The starting design was a nanobody against rubredoxin, a small iron-binding protein, from Euryarchaeota.

Target: MQRGRYGLQKRLKTRIISDKVFNTKGELMSMAKWQCLECAYMYNPEKGDKSQNVPPGTPFEKLPKTWRCPECKVSIQKYGVFVRRD

Starting design: QVQLQESGGGLVQAGGSLRLSCAASGTISNFKWEGWYRQAPGKEREFVAAIRRNGSTQYADSVKGRFTISRDNAKNTVYLQMNSLKPEDTAVYYCAVFGRSSSSGTLIEYWGQGTQVTVSS

Modelled complex:
């Protein structure tokens, strides 16, 4: 992810970024919802997950490796289990 | 293989109701949940509702309280009752079934072809 003087209009190759959120470090922070394909649970970054001490505003990409689906307990590390659902 | 066929879509006035059906051909012995998604023109497909094997449900916030998902096991059919319809509900509605292979553990998903719902003001 590139940020700079040309970040807003960075060359005609720039993707649409109106739906993206960047933190103070310039990292892309997606507030997209993610769904567990084991049980249909929807992780909502705006709500976080209090049961595992995940505060509101935490993007899925920032969840700890120890995090599990709060409904079915499948590990976040299991390949292919969570899918982005904007 | 499982094939899904949606039905029940159509044109309805705002405030009206529709019931969508999703009939599955074949047996889904290891399914985890079934659900509905929708896609409006120019937008990405979004989750609407799901029903799990144990009967519990999940809804998108935008439809909570207005839509009800249910399942008839004898008919191998999932329904989406849509009440208090709004023009914003206009979309192609897709049903989907998600499961996991018992032999490999691989996630399996099947999708229907979609049914159009149009809500006029």

All structures and binding outcomes were computed, not measured. Numbering is sequential along each chain rather than following an antibody scheme.

The binder sat over the target's Q35 to M42 stretch. In CDR1, W33 lay across this stretch and K32 formed a salt bridge with target E38. R52 in CDR2 hydrogen-bonded to the backbone of target C39, while CDR3 covered target L37 and V81. From the binder's framework, Y37 hydrogen-bonded to target Q35 and R85, and F47 rested on target Q35 and M42. Each mutant was built on the best design so far, the incumbent, and compared with it.

## Mutant 1: W33->I/F98->Y

Binder W33 packed against target Q35, L37, C39 and A40 and hydrogen-bonded to the L37 backbone; binder F98 also leaned on L37. Swapping in W33->I/F98->Y gave a weaker predicted binder, with no reliable pose. Isoleucine may have covered too little of the patch, although the added hydroxyl at 98 could also have been responsible.

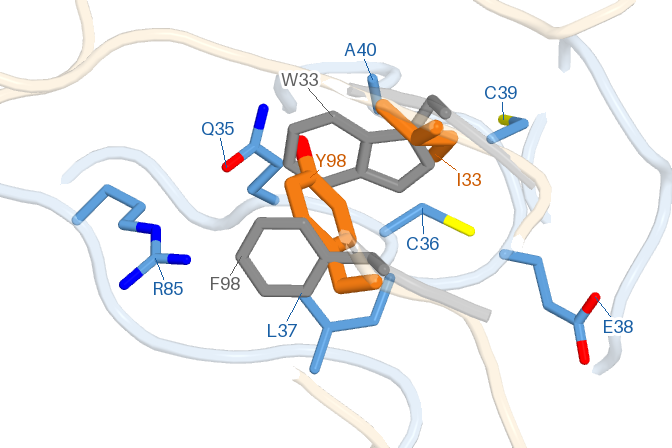
W33->I/F98->Y overlaid on the earlier pose near target Q35 to A40 and R85, with old side chains gray, new ones orange and target residues blue. Each close-up shows one of several predicted models, with close polar atoms joined by dashes; the text follows the consensus of the predictions, so the two can differ.

## Mutant 2: Q58->L/R100->N

Binder Q58 grazed target A40, Y41 and M42. Binder R100 formed a salt bridge with target E38 but lay near the like-charged K78. Against the target, Q58->L/R100->N was predicted to perform worse than the incumbent. It could not be placed with confidence, and loss of the salt bridge could not be separated from a poor fit of the branched leucine.

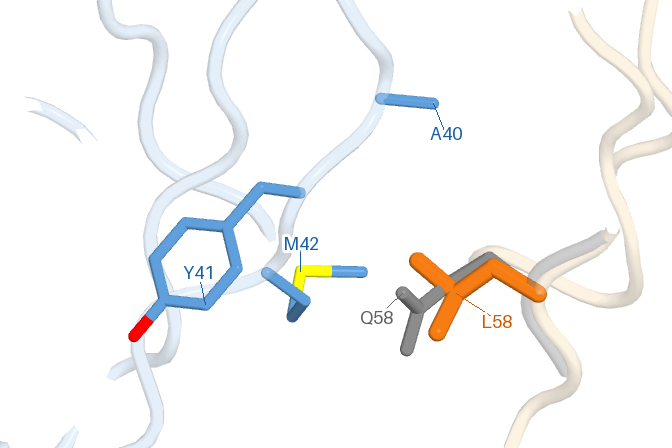
Q58->L overlaid on the earlier pose beside target A40, Y41 and M42.

## Mutant 3: W33->F/Q58->M

Binder W33 supplied broad packing and a backbone hydrogen bond, whereas Q58 only brushed target A40 to M42. Predicted affinity after W33->F/Q58->M stood above the incumbent's, and both replacements were carried forward. F33 gave up the hydrogen bond but packed against target L37, E38, C39 and A40. M58 settled onto target A40, Y41 and M42, and binder R52 gained a salt bridge with target E71. A compact ring and a flexible nonpolar chain plausibly fitted this largely hydrophobic surface better, though neither was tested alone.

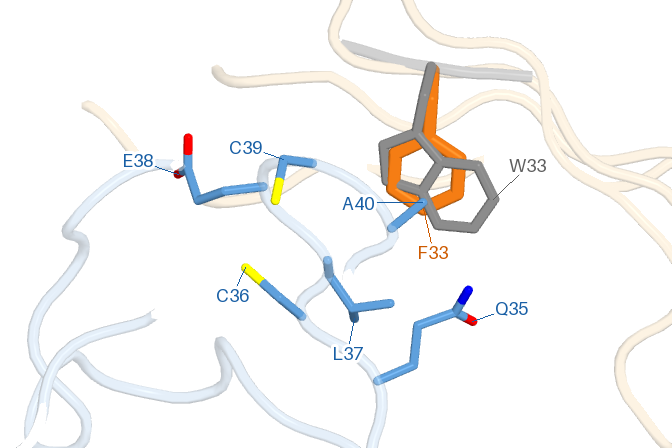
W33->F beside target Q35 to A40.

## Mutant 4: L107->Y

Binder L107, in CDR3, rested on target L37 and V81. For this binder, L107->Y was predicted to help binding greatly, and the mutant became the incumbent. Y107 kept both contacts, extended onto target G80 and hydrogen-bonded to target E38. That glutamate lost its packing with binder F33 and its salt bridge with binder R100. Tyrosine probably outweighed these losses by covering more nonpolar surface while offering E38 a hydroxyl.

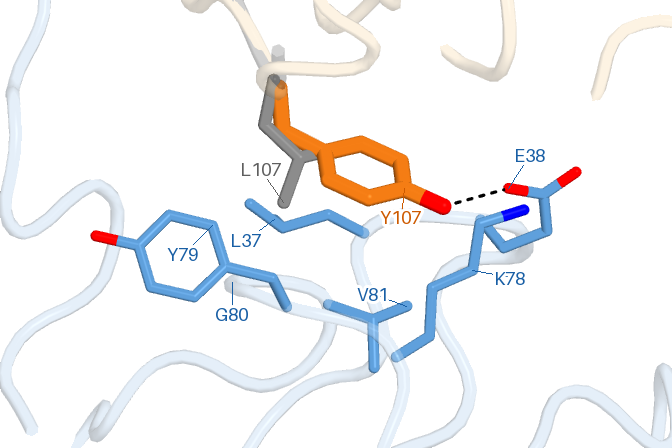
L107->Y, with the old binder overlaid on the new pose, near target L37, E38 and K78 to V81.

## Mutant 5: F33->W/A50->M

Binder F33 lay against target L37, C39 and A40, and binder A50 just reached A40. The F33->W/A50->M mutant was expected to bind far more weakly than the incumbent, and no dependable pose emerged. Tryptophan had been accommodated in the starting design, so crowding by methionine, alone or together with the larger ring, was a plausible cause.

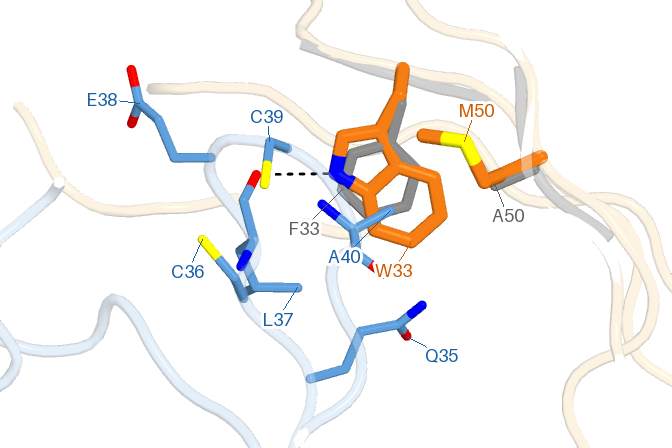
F33->W/A50->M beside target Q35 to A40.

## Mutant 6: F33->Y/R52->S

Binder F33 covered target L37, C39 and A40, while binder R52 hydrogen-bonded to the C39 backbone. Computed scoring placed F33->Y/R52->S far below the incumbent, without a settled pose. Serine was probably too short to reach that backbone, and the tyrosine hydroxyl may have been unwelcome on the nonpolar patch.

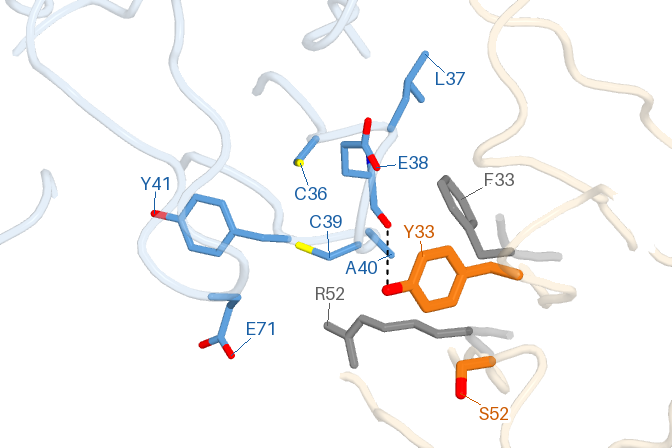
F33->Y/R52->S near target C36 to Y41 and E71.

## Mutant 7: R52->L/E109->R

Binder R52 held the target C39 backbone, and binder E109 lightly touched target L37. Swapping in R52->L/E109->R left a far weaker predicted binder whose placement was uncertain. A leucine side chain cannot donate a hydrogen bond, and arginine at 109 would have brought positive charge near target R85. Either could have contributed.

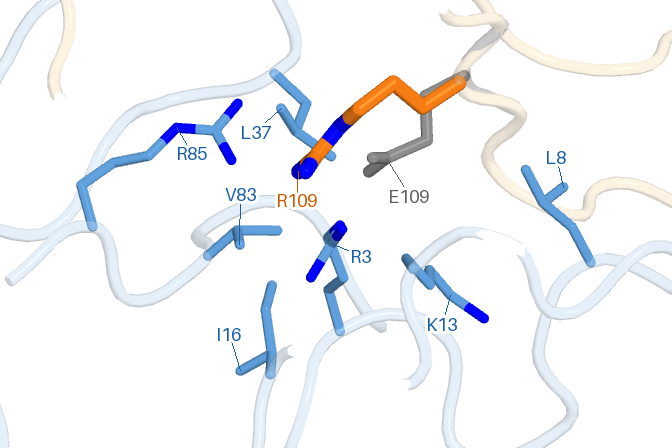
E109->R overlaid on the earlier pose near target R3, K13, L37, V83 and R85.

## Mutant 8: E109->W

Binder E109 made only marginal contact with target L37. Against the target, E109->W was modelled as performing far worse than the incumbent, and it found no convincing pose. A loss this large from a lightly engaged position suggested that there was no room for the bulky indole.

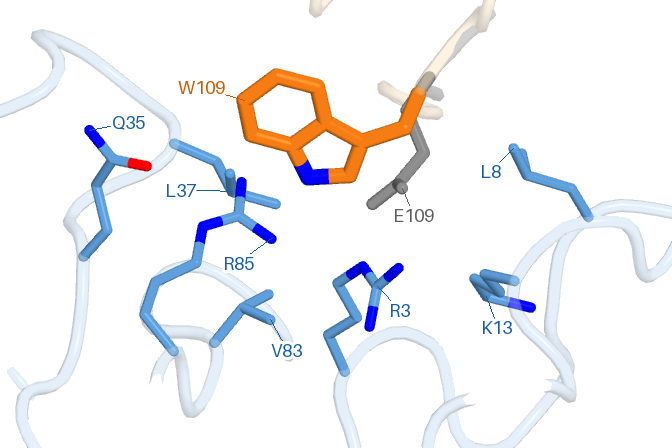
E109->W overlaid on the earlier pose near target Q35, L37, V83 and R85.

## Mutant 9: F33->W/R52->F

Binder F33 and R52 both met target C39, one by packing and the other through a backbone hydrogen bond. Predicted affinity after F33->W/R52->F stood far below the incumbent's, with no trustworthy pose. Phenylalanine could not supply the hydrogen bond, and two large rings may have crowded the site.

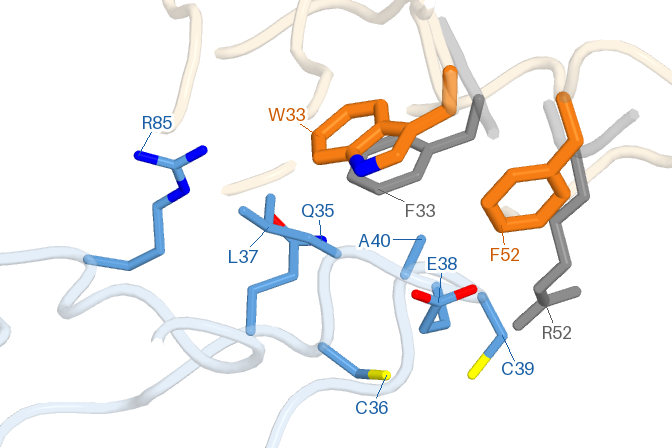
F33->W/R52->F near target Q35 to A40 and R85.

## Mutant 10: S102->L

Binder S102, in CDR3, had no steady contact with the target. S102->L was predicted to be binding-neutral and was not retained. Leucine likewise found no partner, so its added hydrophobic surface probably went unused.

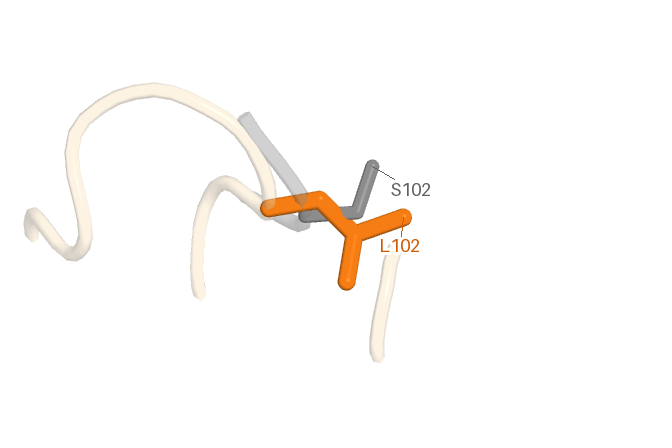
S102->L, with no target residue close enough to draw.

## Mutant 11: E109->Q

Binder E109 sat at the fringe of target L37. The E109->Q mutant was expected to bind on par with the incumbent, which stayed in place. Glutamine kept the same faint contact. The negative charge thus appeared dispensable when size and polarity were preserved, supporting bulk as the problem with tryptophan.

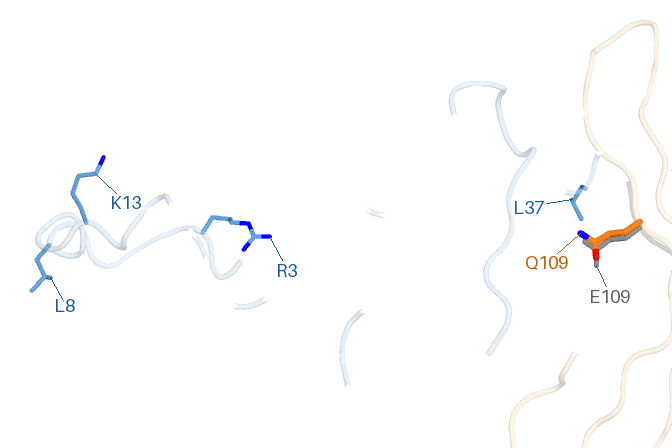
E109->Q near target R3, L8, K13 and L37.

## Mutant 12: A50->I/E109->W

Binder A50 and E109 skimmed target A40 and L37, respectively. Computed scoring put A50->I/E109->W far below the incumbent, and the pose was unresolved. E109->W alone had produced a similar loss, so isoleucine offered no rescue and its own effect remained unknown.

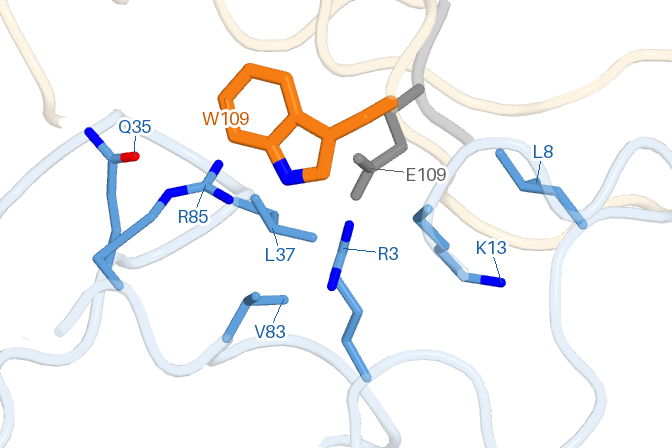
E109->W overlaid on the earlier pose near target Q35, L37, V83 and R85.

## Mutant 13: F33->D

Binder F33 spanned target L37, C39 and A40. With F33->D swapped in, predicted binding ended up far weaker. The binder adopted a different pose, in which D33 packed against target K78 and formed a salt bridge with it. A small charged side chain was presumably ill suited to the original nonpolar patch, and the new ion pair did not compensate.

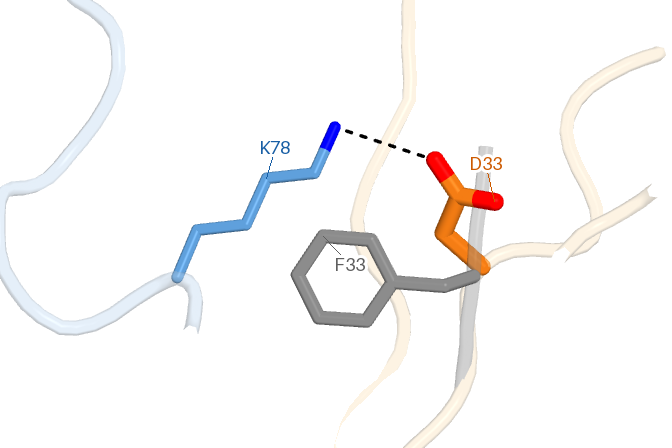
F33->D beside target K78, with the old binder overlaid on the new pose.

## Mutant 14: I108->M

Binder I108 made no lasting target contact. Against the target, I108->M was predicted to perform on par with the incumbent and was set aside. Methionine also stayed clear, suggesting that this position, unlike its neighbour Y107, lay outside the interface.

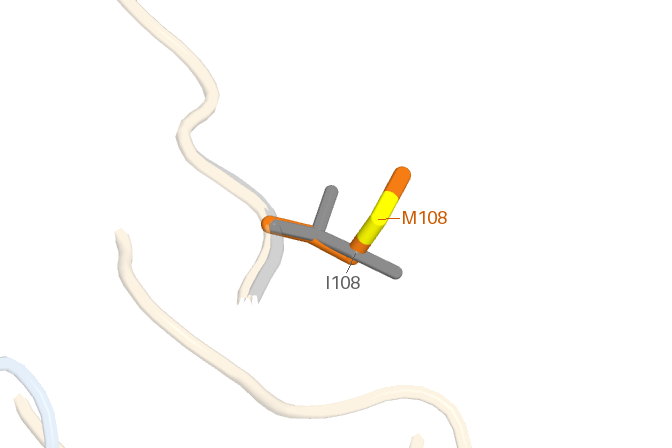
I108->M, with the old binder overlaid on the new pose and no target residue in range.

## Mutant 15: S29->E/F98->H

Binder S29, in CDR1, had no regular target partner, while binder F98 packed against target L37. Predicted affinity after S29->E/F98->H stood above the incumbent's, and both replacements were kept. E29 remained unengaged, and H98 only grazed target L37 and R85. Elsewhere, binder F33 and Y107 gained packing on target E38, and binder M58 traded target A40 and M42 for E71. A subtle resettling of the interface may have helped, but the contacts did not clearly explain the gain or assign it to either replacement.

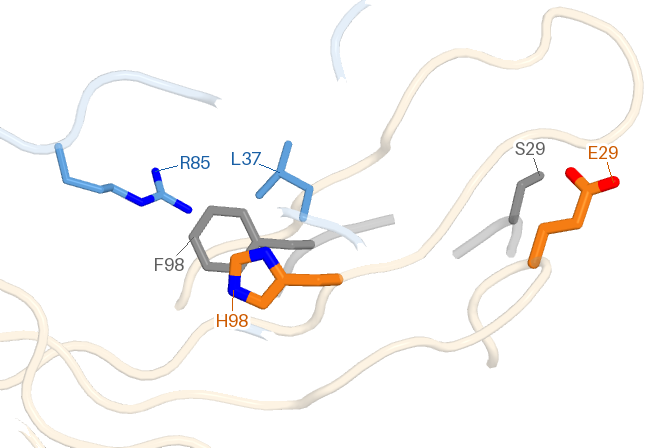
S29->E/F98->H, with target L37 and R85.

## Mutant 16: S104->T

Binder S104, in CDR3, did not consistently touch the target. For this binder, S104->T was computed to be binding-neutral, leaving the incumbent unchanged. Threonine also made no steady contact, so its extra methyl group probably had nothing to press against.

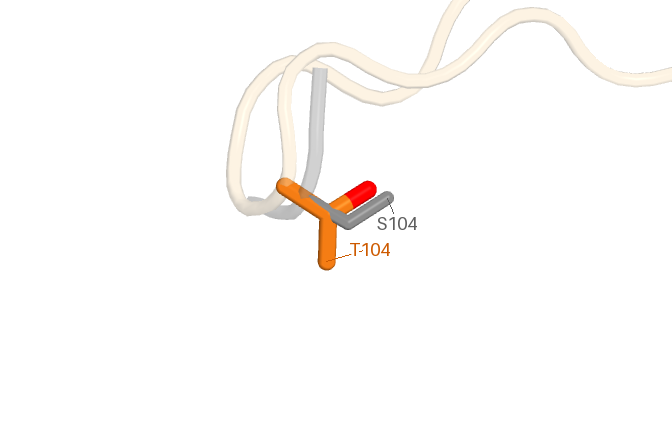
S104->T, with no target residue near enough to show.

## Mutant 17: N54->D

Binder N54, in CDR2, lacked a stable target contact. The N54->D mutant was expected to bind about as well as the incumbent and was not adopted. Aspartate gained no partner, its charge presumably too far from the target to matter.

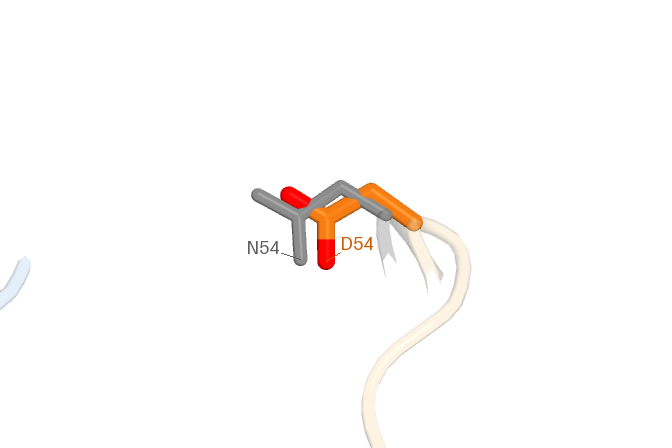
N54->D, with no target residue in drawing range.

## Mutant 18: R53->S/S104->T

Neither R53 nor S104 of the binder steadily engaged the target. Computed scoring placed R53->S/S104->T level with the incumbent, which was retained. Both new residues stayed unengaged. Since S104->T alone had been neutral, R53 appeared dispensable, probably because it lacked the target contacts of the adjacent R52.

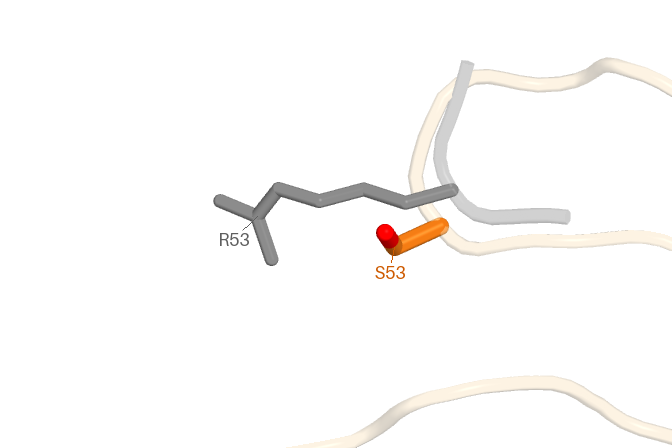
R53->S, with no target residue close enough to appear.

## Mutant 19: T106->E

Binder T106 brushed target Y79. Swapping in T106->E left predicted binding much like the incumbent's, and it was not kept. Glutamate lost that light contact and formed no lasting new one, suggesting that the contact had contributed little.

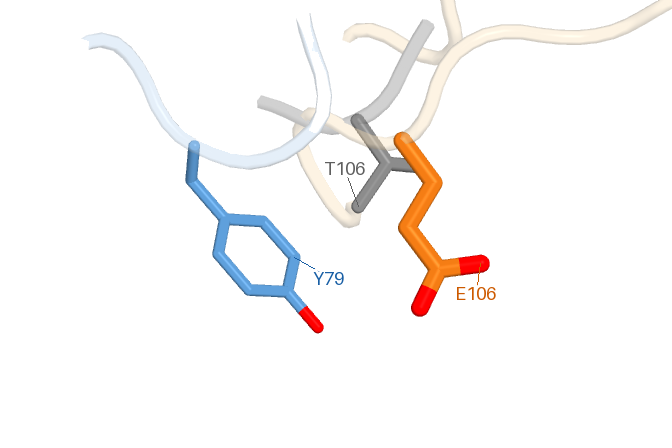
T106->E beside target Y79.

## Final design and target preferences

The best design was mutant 15, carrying S29->E/W33->F/Q58->M/F98->H/L107->Y. It had a confidently modelled interface and far stronger predicted binding than the start.

Final design: QVQLQESGGGLVQAGGSLRLSCAASGTIENFKFEGWYRQAPGKEREFVAAIRRNGSTMYADSVKGRFTISRDNAKNTVYLQMNSLKPEDTAVYYCAVHGRSSSSGTYIEYWGQGTQVTVSS

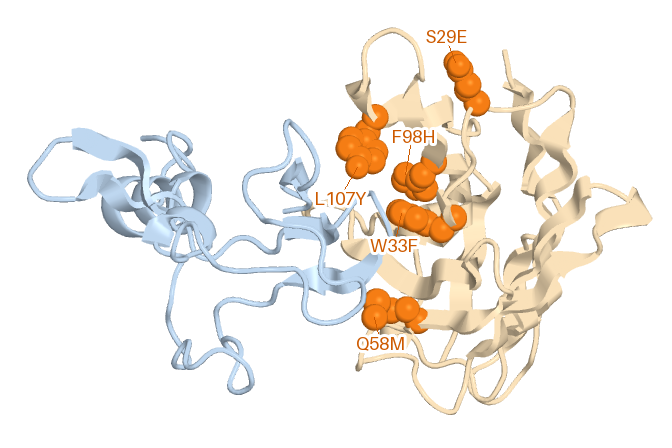
The final complex, with the target pale blue, the binder pale orange and side chains that differ from the start as orange spheres.

The predictions favored aromatic cover on either side of target L37 and E38. Tyrosine at binder 107, the only replacement to give a gain by itself, also reached target G80 and V81 and hydrogen-bonded to E38. Phenylalanine at binder 33 covered target Q35 and L37 to A40. Methionine at 58, which finally rested on target Y41 and E71, and histidine at 98 were each favored only as part of a pair.

Polar contacts surrounded this core. Binder R52 held the target C39 backbone and E71, and every mutant lacking it had much weaker predicted binding, although each carried a second replacement. Binder K32, D61 and E109 formed salt bridges with target E38, K47 and R85, respectively, while framework Y37 and F47 met target Q35 and M42.

The predictions disfavored aspartate at binder 33 and tryptophan at 109, where a medium-sized polar side chain sufficed. Less certainly, they argued against arginine at 109 and against enlarging A50. The replacements tried at binder 53, 54, 102, 104, 106 and 108 made little predicted difference.